# Mutating a minibinder against a CtsR family regulator

The target is a CtsR family transcriptional regulator from a Clostridiaceae bacterium.

Target sequence: MSNISDRIERMIDDLLDRHDGTVEISRNRLAEEISVVPSQISYVLSTRFTSSHGYVVESRRGGGGSITIRRINTSSPARAILHLVQEMPESNSQQQACQIISGLLRSELIDEPMAEVFKAAMSDLAYRKVDRQLADQVRSQVLQNTLAVLATLV

Starting binder sequence: GKGKLKKAGKEAKREEAIELYEEMTKSNLESIKKILEKRGIKVDFDVDEETKKMVEKAKKKLKNFLDLAKLVAESVIYLIELVEKQLKQ

The predicted pose of the binder on its target:
Amino acid sequence: MSNISDRIERMIDDLLDRHDGTVEISRNRLAEEISVVPSQISYVLSTRFTSSHGYVVESRRGGGGSITIRRINTSSPARAILHLVQEMPESNSQQQACQIISGLLRSELIDEPMAEVFKAAMSDLAYRKVDRQLADQVRSQVLQNTLAVLATLV
Amino acid sequence: GKGKLKKAGKEAKREEAIELYEEMTKSNLESIKKILEKRGIKVDFDVDEETKKMVEKAKKKLKNFLDLAKLVAESVIYLIELVEKQLKQ
Repeated sequence: MSNISDRIERMIDDLLDRHDGTVEISRNRLAEEISVVPSQISYVLSTRFTSSHGYVVESRRGGGGSITIRRINTSSPARAILHLVQEMPESNSQQQACQIISGLLRSELIDEPMAEVFKAAMSDLAYRKVDRQLADQVRSQVLQNTLAVLATLV
Repeated sequence: GKGKLKKAGKEAKREEAIELYEEMTKSNLESIKKILEKRGIKVDFDVDEETKKMVEKAKKKLKNFLDLAKLVAESVIYLIELVEKQLKQ
């Protein structure tokens, strides 16, 4: 299962590479091409091709399952980071925050040591003294503020 | 091959690291104050005074970029302790 998801992710990344960061494809055709069911494609898109990982996925309901996948690719690292700041939800779980940080690392906007620091700062252990709802709100604001400053340094 | 790594991911000057820490700390304190006030919780710390205290402690510990990363994590722990203190009044 994870091997299949890795294959799907790699194929989508290869398509994006060949089409300058934007690809439109039928979910059904993609599933047929690599011998998987469409729900496996949907799973990979929902977990690995998110805005927190640096992607935008748009679905067209009248287009026979057509989807558009686009890398968040601006001409400057600062604009990429500011996009994440603007789209930051008001609350973030540890998992959601870690997904955002992993996307920054994958886009080479931060290095591994910095990613490890941010993940530790967003860990549930750091927020254990307050209720979950408040923790998620504070986590989101701290991450947003930190990224806004990071954008000024890139 | 680190040609695309940003300045913050490289060996940063101490002064730049302090500036980053100060900006992050001030923004976090302002946001936390707003969050607590929206919840009707009285806040008894001053953002500028608290920022200066945290920066002065960080200046004594900061020697390189890895120290900055550690200090950022420690600052989050302190910020949450401030939140807990305000909740208890």

All structures and mutational effects described here come from computation, not from experiment.

## Trial 1: A73->Y

With A73->Y, predicted binding is much stronger, and the variant becomes the parent sequence. Alanine at this position in binder helix 4 only grazes target V117 and A121, whereas tyrosine rests against A120 and A121. These small target side chains probably leave room for a broad ring to cover the helix surface. Nearby, binder A69 and V72 gain contact with target F118.

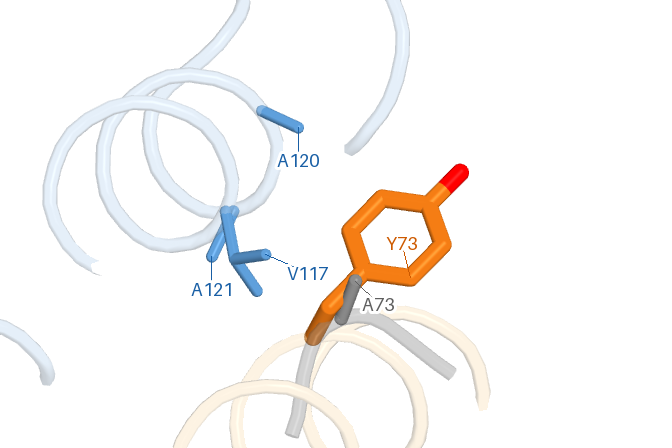
A73->Y beside target V117, A120 and A121, with the old side chain gray, the new one orange and target residues blue. Here and below, any dashes link polar atoms that lie close in one sampled model; a bond that most other predictions lack is treated as absent in the text.

## Trial 2: N28->S

The calculation strongly disfavors N28->S, and the parent sequence stays. In binder helix 2, N28 touches target V142 and hydrogen-bonds to N145. Serine is polar too, but may be too short to do both jobs. The variant has no reliable docked structure, so this explanation rests on the old contacts.

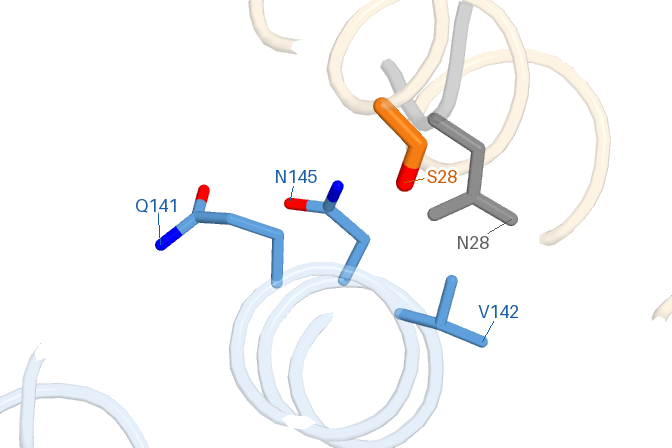
N28->S laid onto the parent's pose, with target Q141, V142 and N145.

## Trial 3: L87->A

Computed binding drops sharply with L87->A, which is discarded. Near the end of binder helix 4, leucine meets target V130 and L134, while alanine makes no consistent contact. Binder V83 picks up L134, but this apparently cannot replace the leucine's hydrophobic packing.

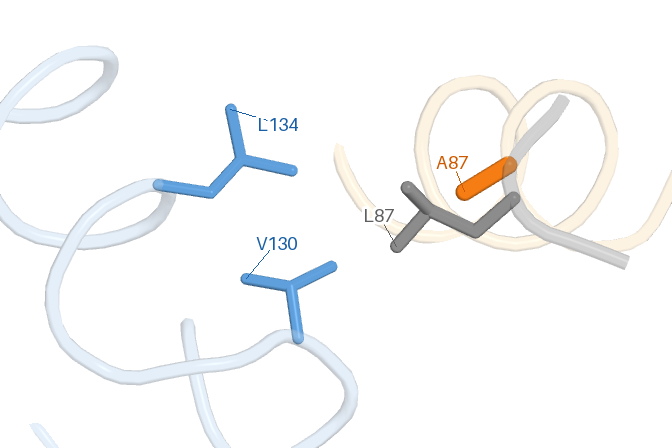
L87->A with target V130 and L134.

## Trial 4: K6->H

K6->H leaves predicted binding essentially unchanged, and lysine is retained. In binder helix 1, K6 lies against D111 in a target loop. Histidine gives up that contact, which suggests that it contributes little in this parent sequence.

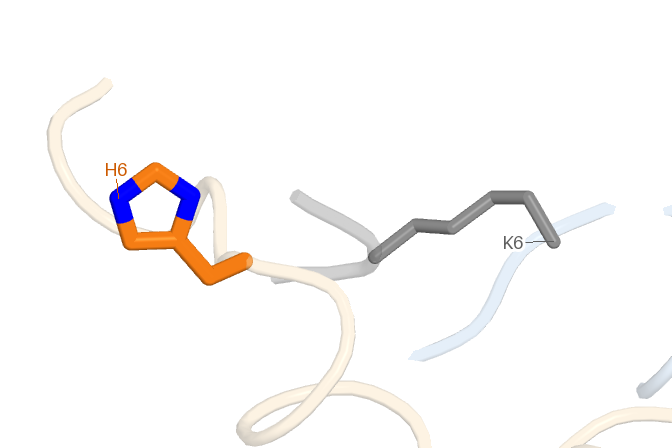
K6->H with the old binder laid onto the new pose and no target residue close enough to draw.

## Trial 5: S31->T/V72->A

The pair S31->T/V72->A underperforms badly in silico and is dropped. In the parent sequence, S31 of helix 2 hydrogen-bonds to target Q141 and N145, and V72 of helix 4 touches target F118 and T146. Threonine's extra methyl group could crowd the polar site, while alanine removes nonpolar surface. The variant cannot be placed confidently on the target, and either mutation could be responsible.

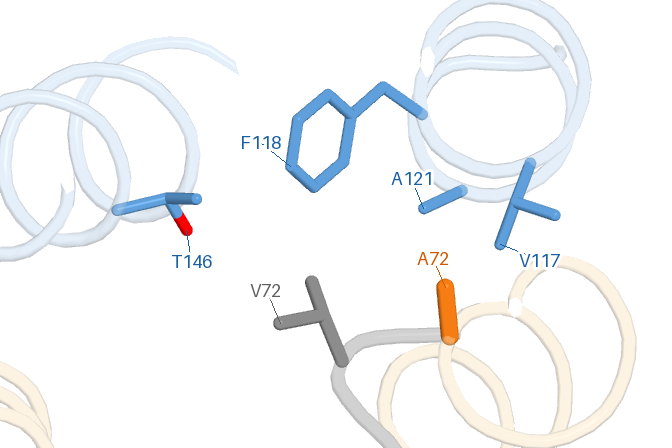
V72->A laid onto the parent's pose, with target V117, F118, A121 and T146.

## Trial 6: L36->R/I80->A

Predicted binding is far weaker for L36->R/I80->A, so neither mutation is kept. L36 in binder helix 2 contacts target L134, and I80 in helix 4 contacts Y127 and V130. Arginine brings charge to a hydrophobic contact, and alanine shortens a packing side chain. Both are plausible costs, but they are not separated here, and no dependable model of the complex emerges.

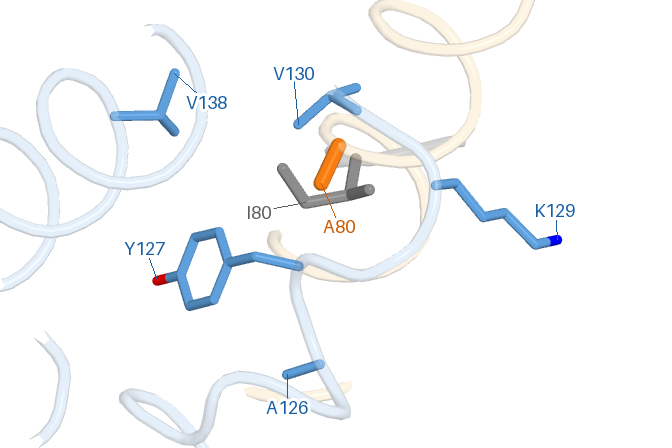
I80->A laid onto the parent's pose, with target A126, Y127, K129, V130 and V138.

## Trial 7: A69->V/Y73->A

A69->V/Y73->A is heavily disfavored by the calculation, and the parent sequence stands. In binder helix 4, V69 keeps the alanine's contacts with target M114 and F118 but loses V117. A73 touches only V117, giving up the tyrosine's coverage of A120 and A121. Since trial 1 tested position 73 alone, losing the ring is a likely cause. The valine's own effect is unknown.

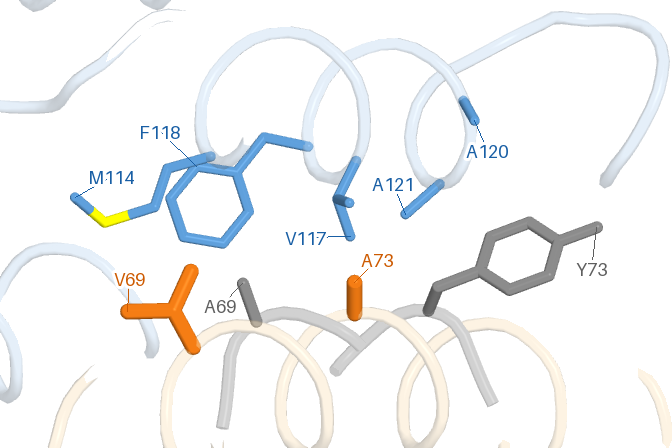
A69->V/Y73->A with target M114, V117, F118, A120 and A121.

## Trial 8: S27->A/A69->L

S27->A/A69->L outperforms the parent sequence in silico and replaces it. Position 27 in binder helix 2 hydrogen-bonds to target N145 through its backbone, so alanine preserves the bond and is also a good helix former. L69 contacts target M114 and V117, though it no longer meets F118 as alanine did. Greater helix stability or fuller hydrophobic packing might explain the gain, but neither mutation can be credited alone.

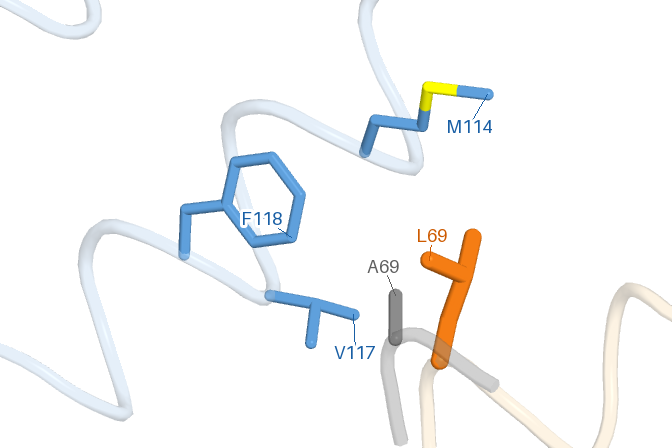
A69->L with target M114, V117 and F118.

## Trial 9: V76->Y

With V76->Y, computed binding goes down steeply, and valine stays. V76 in binder helix 4 sits against target A121 and Y127. Tyrosine keeps A121, leaves Y127, reaches M122 and V142, and hydrogen-bonds to T146. Meanwhile, binder I32 loses target V138, and binder R39 loses its hydrogen bond to Q137. The added bulk may disturb the seating of helix 2 at a cost greater than the new contacts repay.

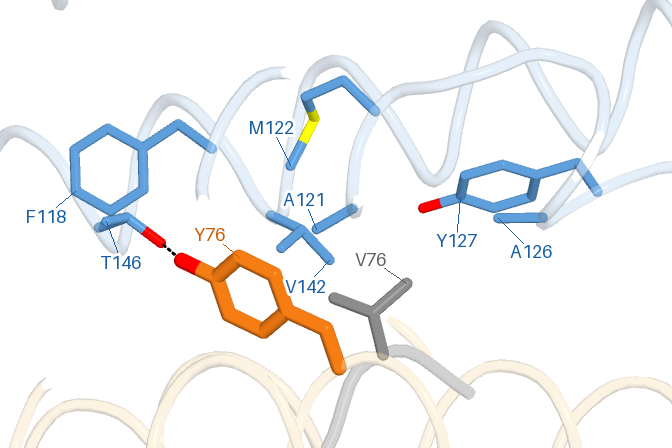
V76->Y with target F118, A121, M122, A126, Y127, V142 and T146.

## Trial 10: L68->F

The calculation favors L68->F, which joins the parent sequence. Leucine at this helix 4 position has no persistent partner, while phenylalanine reaches target L150. The binder's N-terminus also gains contacts: K4 forms backbone hydrogen bonds with target E108 and L109, and L5 meets target I81. The ring plausibly extends the hydrophobic interface, although the more distant changes may contribute.

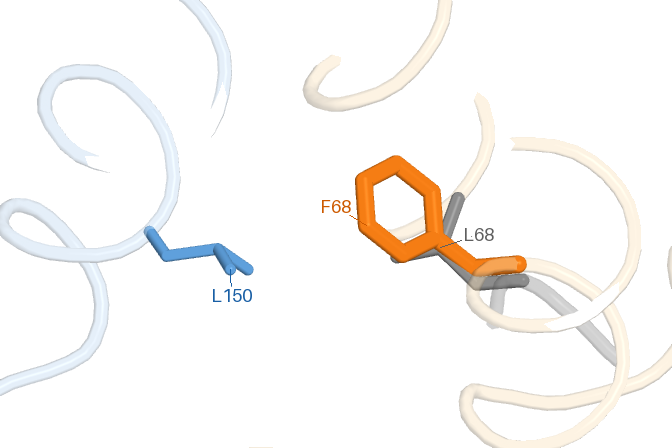
L68->F with target L150.

## Trial 11: L20->G

L20->G makes predicted binding much weaker and is not adopted. In binder helix 2, leucine covers target V149 and L153, whereas glycine only brushes V149. Removing the side chain probably costs both hydrophobic burial and helix stability. Binder K4 and L5 also lose their backbone hydrogen bonds to target L109.

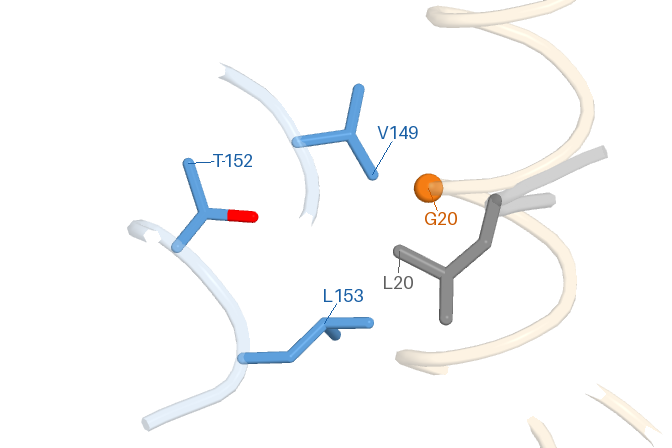
L20->G with target V149, T152 and L153.

## Trial 12: V76->I

V76->I underperforms by a wide margin in silico, leaving the parent sequence in place. Binder V76 now contacts target Y127, and isoleucine trades that for A121, M122 and V142. Tyrosine also left Y127 and reached M122 and V142 in trial 9. Together, the results suggest a site so closely fitted that even one extra carbon upsets the packing.

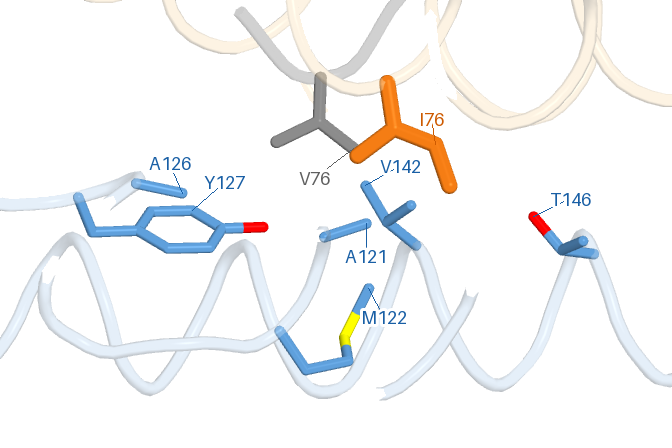
V76->I with target A121, M122, A126, Y127, V142 and T146.

## Trial 13: F65->L

Computed binding holds about level with F65->L, and the parent sequence keeps phenylalanine. F65 in binder helix 4 touches target M114, L150 and L153. Leucine retains M114 and L150, so an aliphatic side chain seems sufficient. Binder K4 loses its hydrogen bonds to the backbones of target T74 and E108 with little net effect, a reason not to lean heavily on those bonds as explanations.

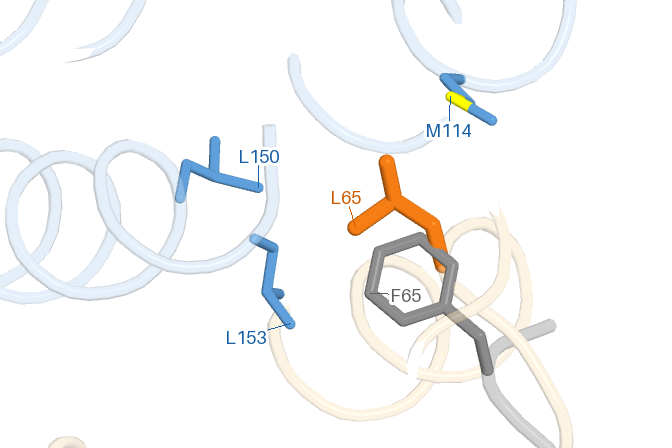
F65->L with target M114, L150 and L153.

## Trial 14: L69->Y/I80->D

For L69->Y/I80->D, predicted binding is weaker, and the pair is set aside. Binder L69 by now contacts target M114 and F118, to which tyrosine adds V117. D80 keeps the isoleucine's contact with target Y127 and hydrogen-bonds to the backbone of R128 and K129. The added contacts do not explain the decline. Partly burying aspartate's charge or accommodating the larger ring could be costly, but the two effects cannot be told apart.

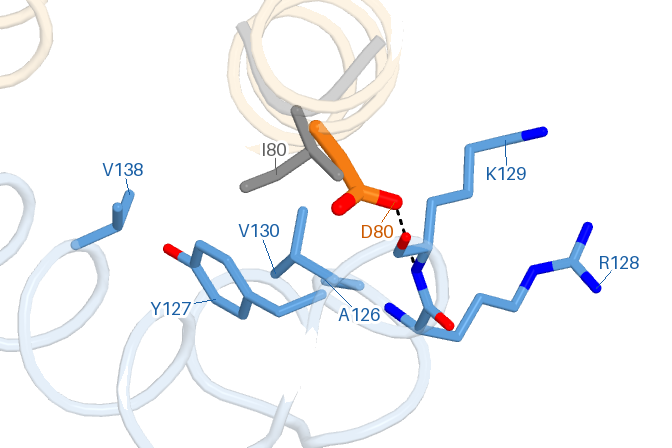
I80->D with target A126, Y127, R128, K129, V130 and V138.

## Trial 15: N28->S

Applied to the present parent sequence, N28->S is again strongly disfavored by the calculation and is rejected. Binder N28 still touches target V142 and hydrogen-bonds to N145, and the serine variant again has no trustworthy docking position. The mutations gained since trial 2 apparently cannot compensate for losing the longer amide side chain.

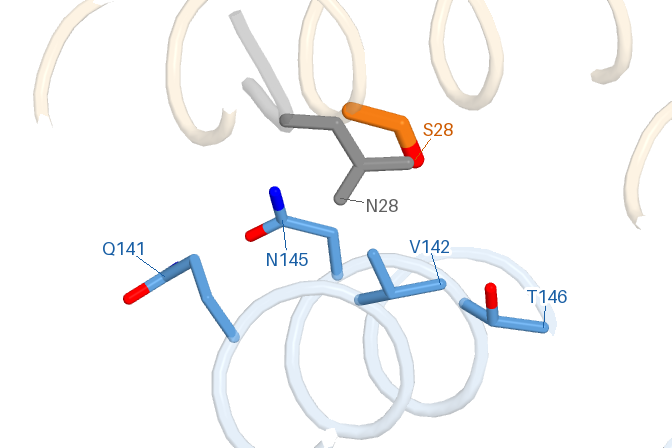
N28->S with target Q141, V142, N145 and T146.

## Trial 16: S31->D

Computed binding falls a long way with S31->D, so serine remains. The hydroxyl of binder S31 can both donate and accept hydrogen bonds, which suits the amides of target Q141 and N145. Aspartate is larger, charged and normally only an acceptor, and its bound position is left uncertain. A need for a small, neutral side chain would fit both this result and the threonine variant of trial 5, although that one carried a second mutation.

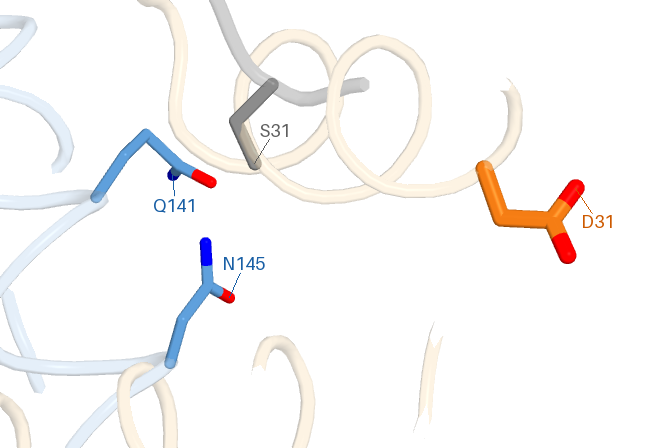
S31->D laid onto the parent's pose, with target Q141 and N145.

## Trial 17: E81->D

E81->D performs on a par with the parent sequence in silico and is not carried forward. Either acid at this position in binder helix 4 forms a salt bridge with target K129. The flexible lysine, which sits in a loop, can probably adjust to the shorter partner.

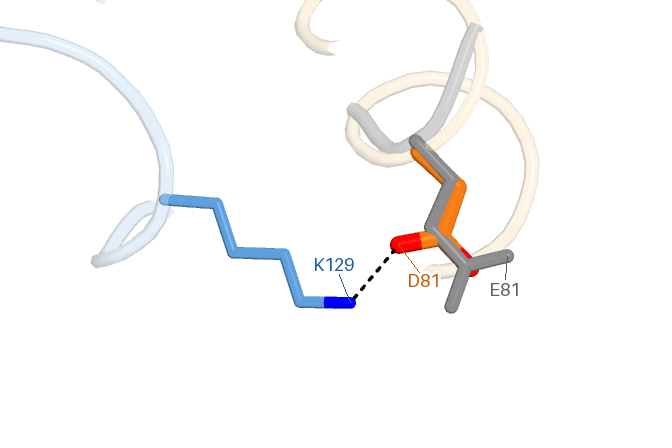
E81->D with target K129.

## The final design

The best design overall is the variant from trial 10, carrying S27->A/L68->F/L69 in place of the original S27, L68 and A69, together with A73->Y. Its predicted binding is much stronger than that of the starting binder, and its interface is modelled with confidence.

Final binder sequence: GKGKLKKAGKEAKREEAIELYEEMTKANLESIKKILEKRGIKVDFDVDEETKKMVEKAKKKLKNFLDFLKLVYESVIYLIELVEKQLKQ

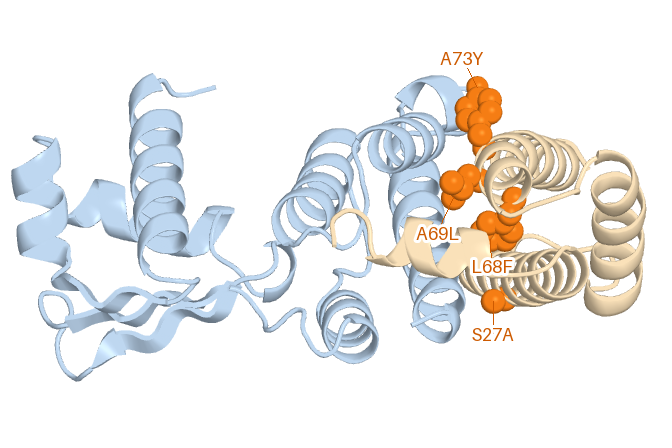
The final complex, with the target pale blue, the binder pale orange and side chains that differ from the start shown as orange spheres.

## What the predictions favor against this target

The predictions favor a mostly hydrophobic interface carried by binder helices 2 and 4. Aromatic rings suit position 73, over target A120 and A121, and position 68, beside target L150. Leucine is favored at position 20, against target V149 and L153, and at position 87, against target V130 and L134. Position 65 accepts phenylalanine or leucine. The support for binder A27 and L69, and for retaining L36, V72 and I80, comes only from paired mutations.

Within this interface, the calculations favor keeping a precise polar patch: binder N28 and S31, hydrogen-bonded to target N145 and, for S31, Q141. Elsewhere there is more freedom, since either acid at binder position 81 pairs with target K129, and position 6 tolerates histidine.

The changes predicted to harm binding include stripping the side chains of binder L20 or L87, shortening N28, putting aspartate at position 31 and enlarging V76. At position 76, the compact valine beside target Y127 is favored over larger residues that touch more of the target.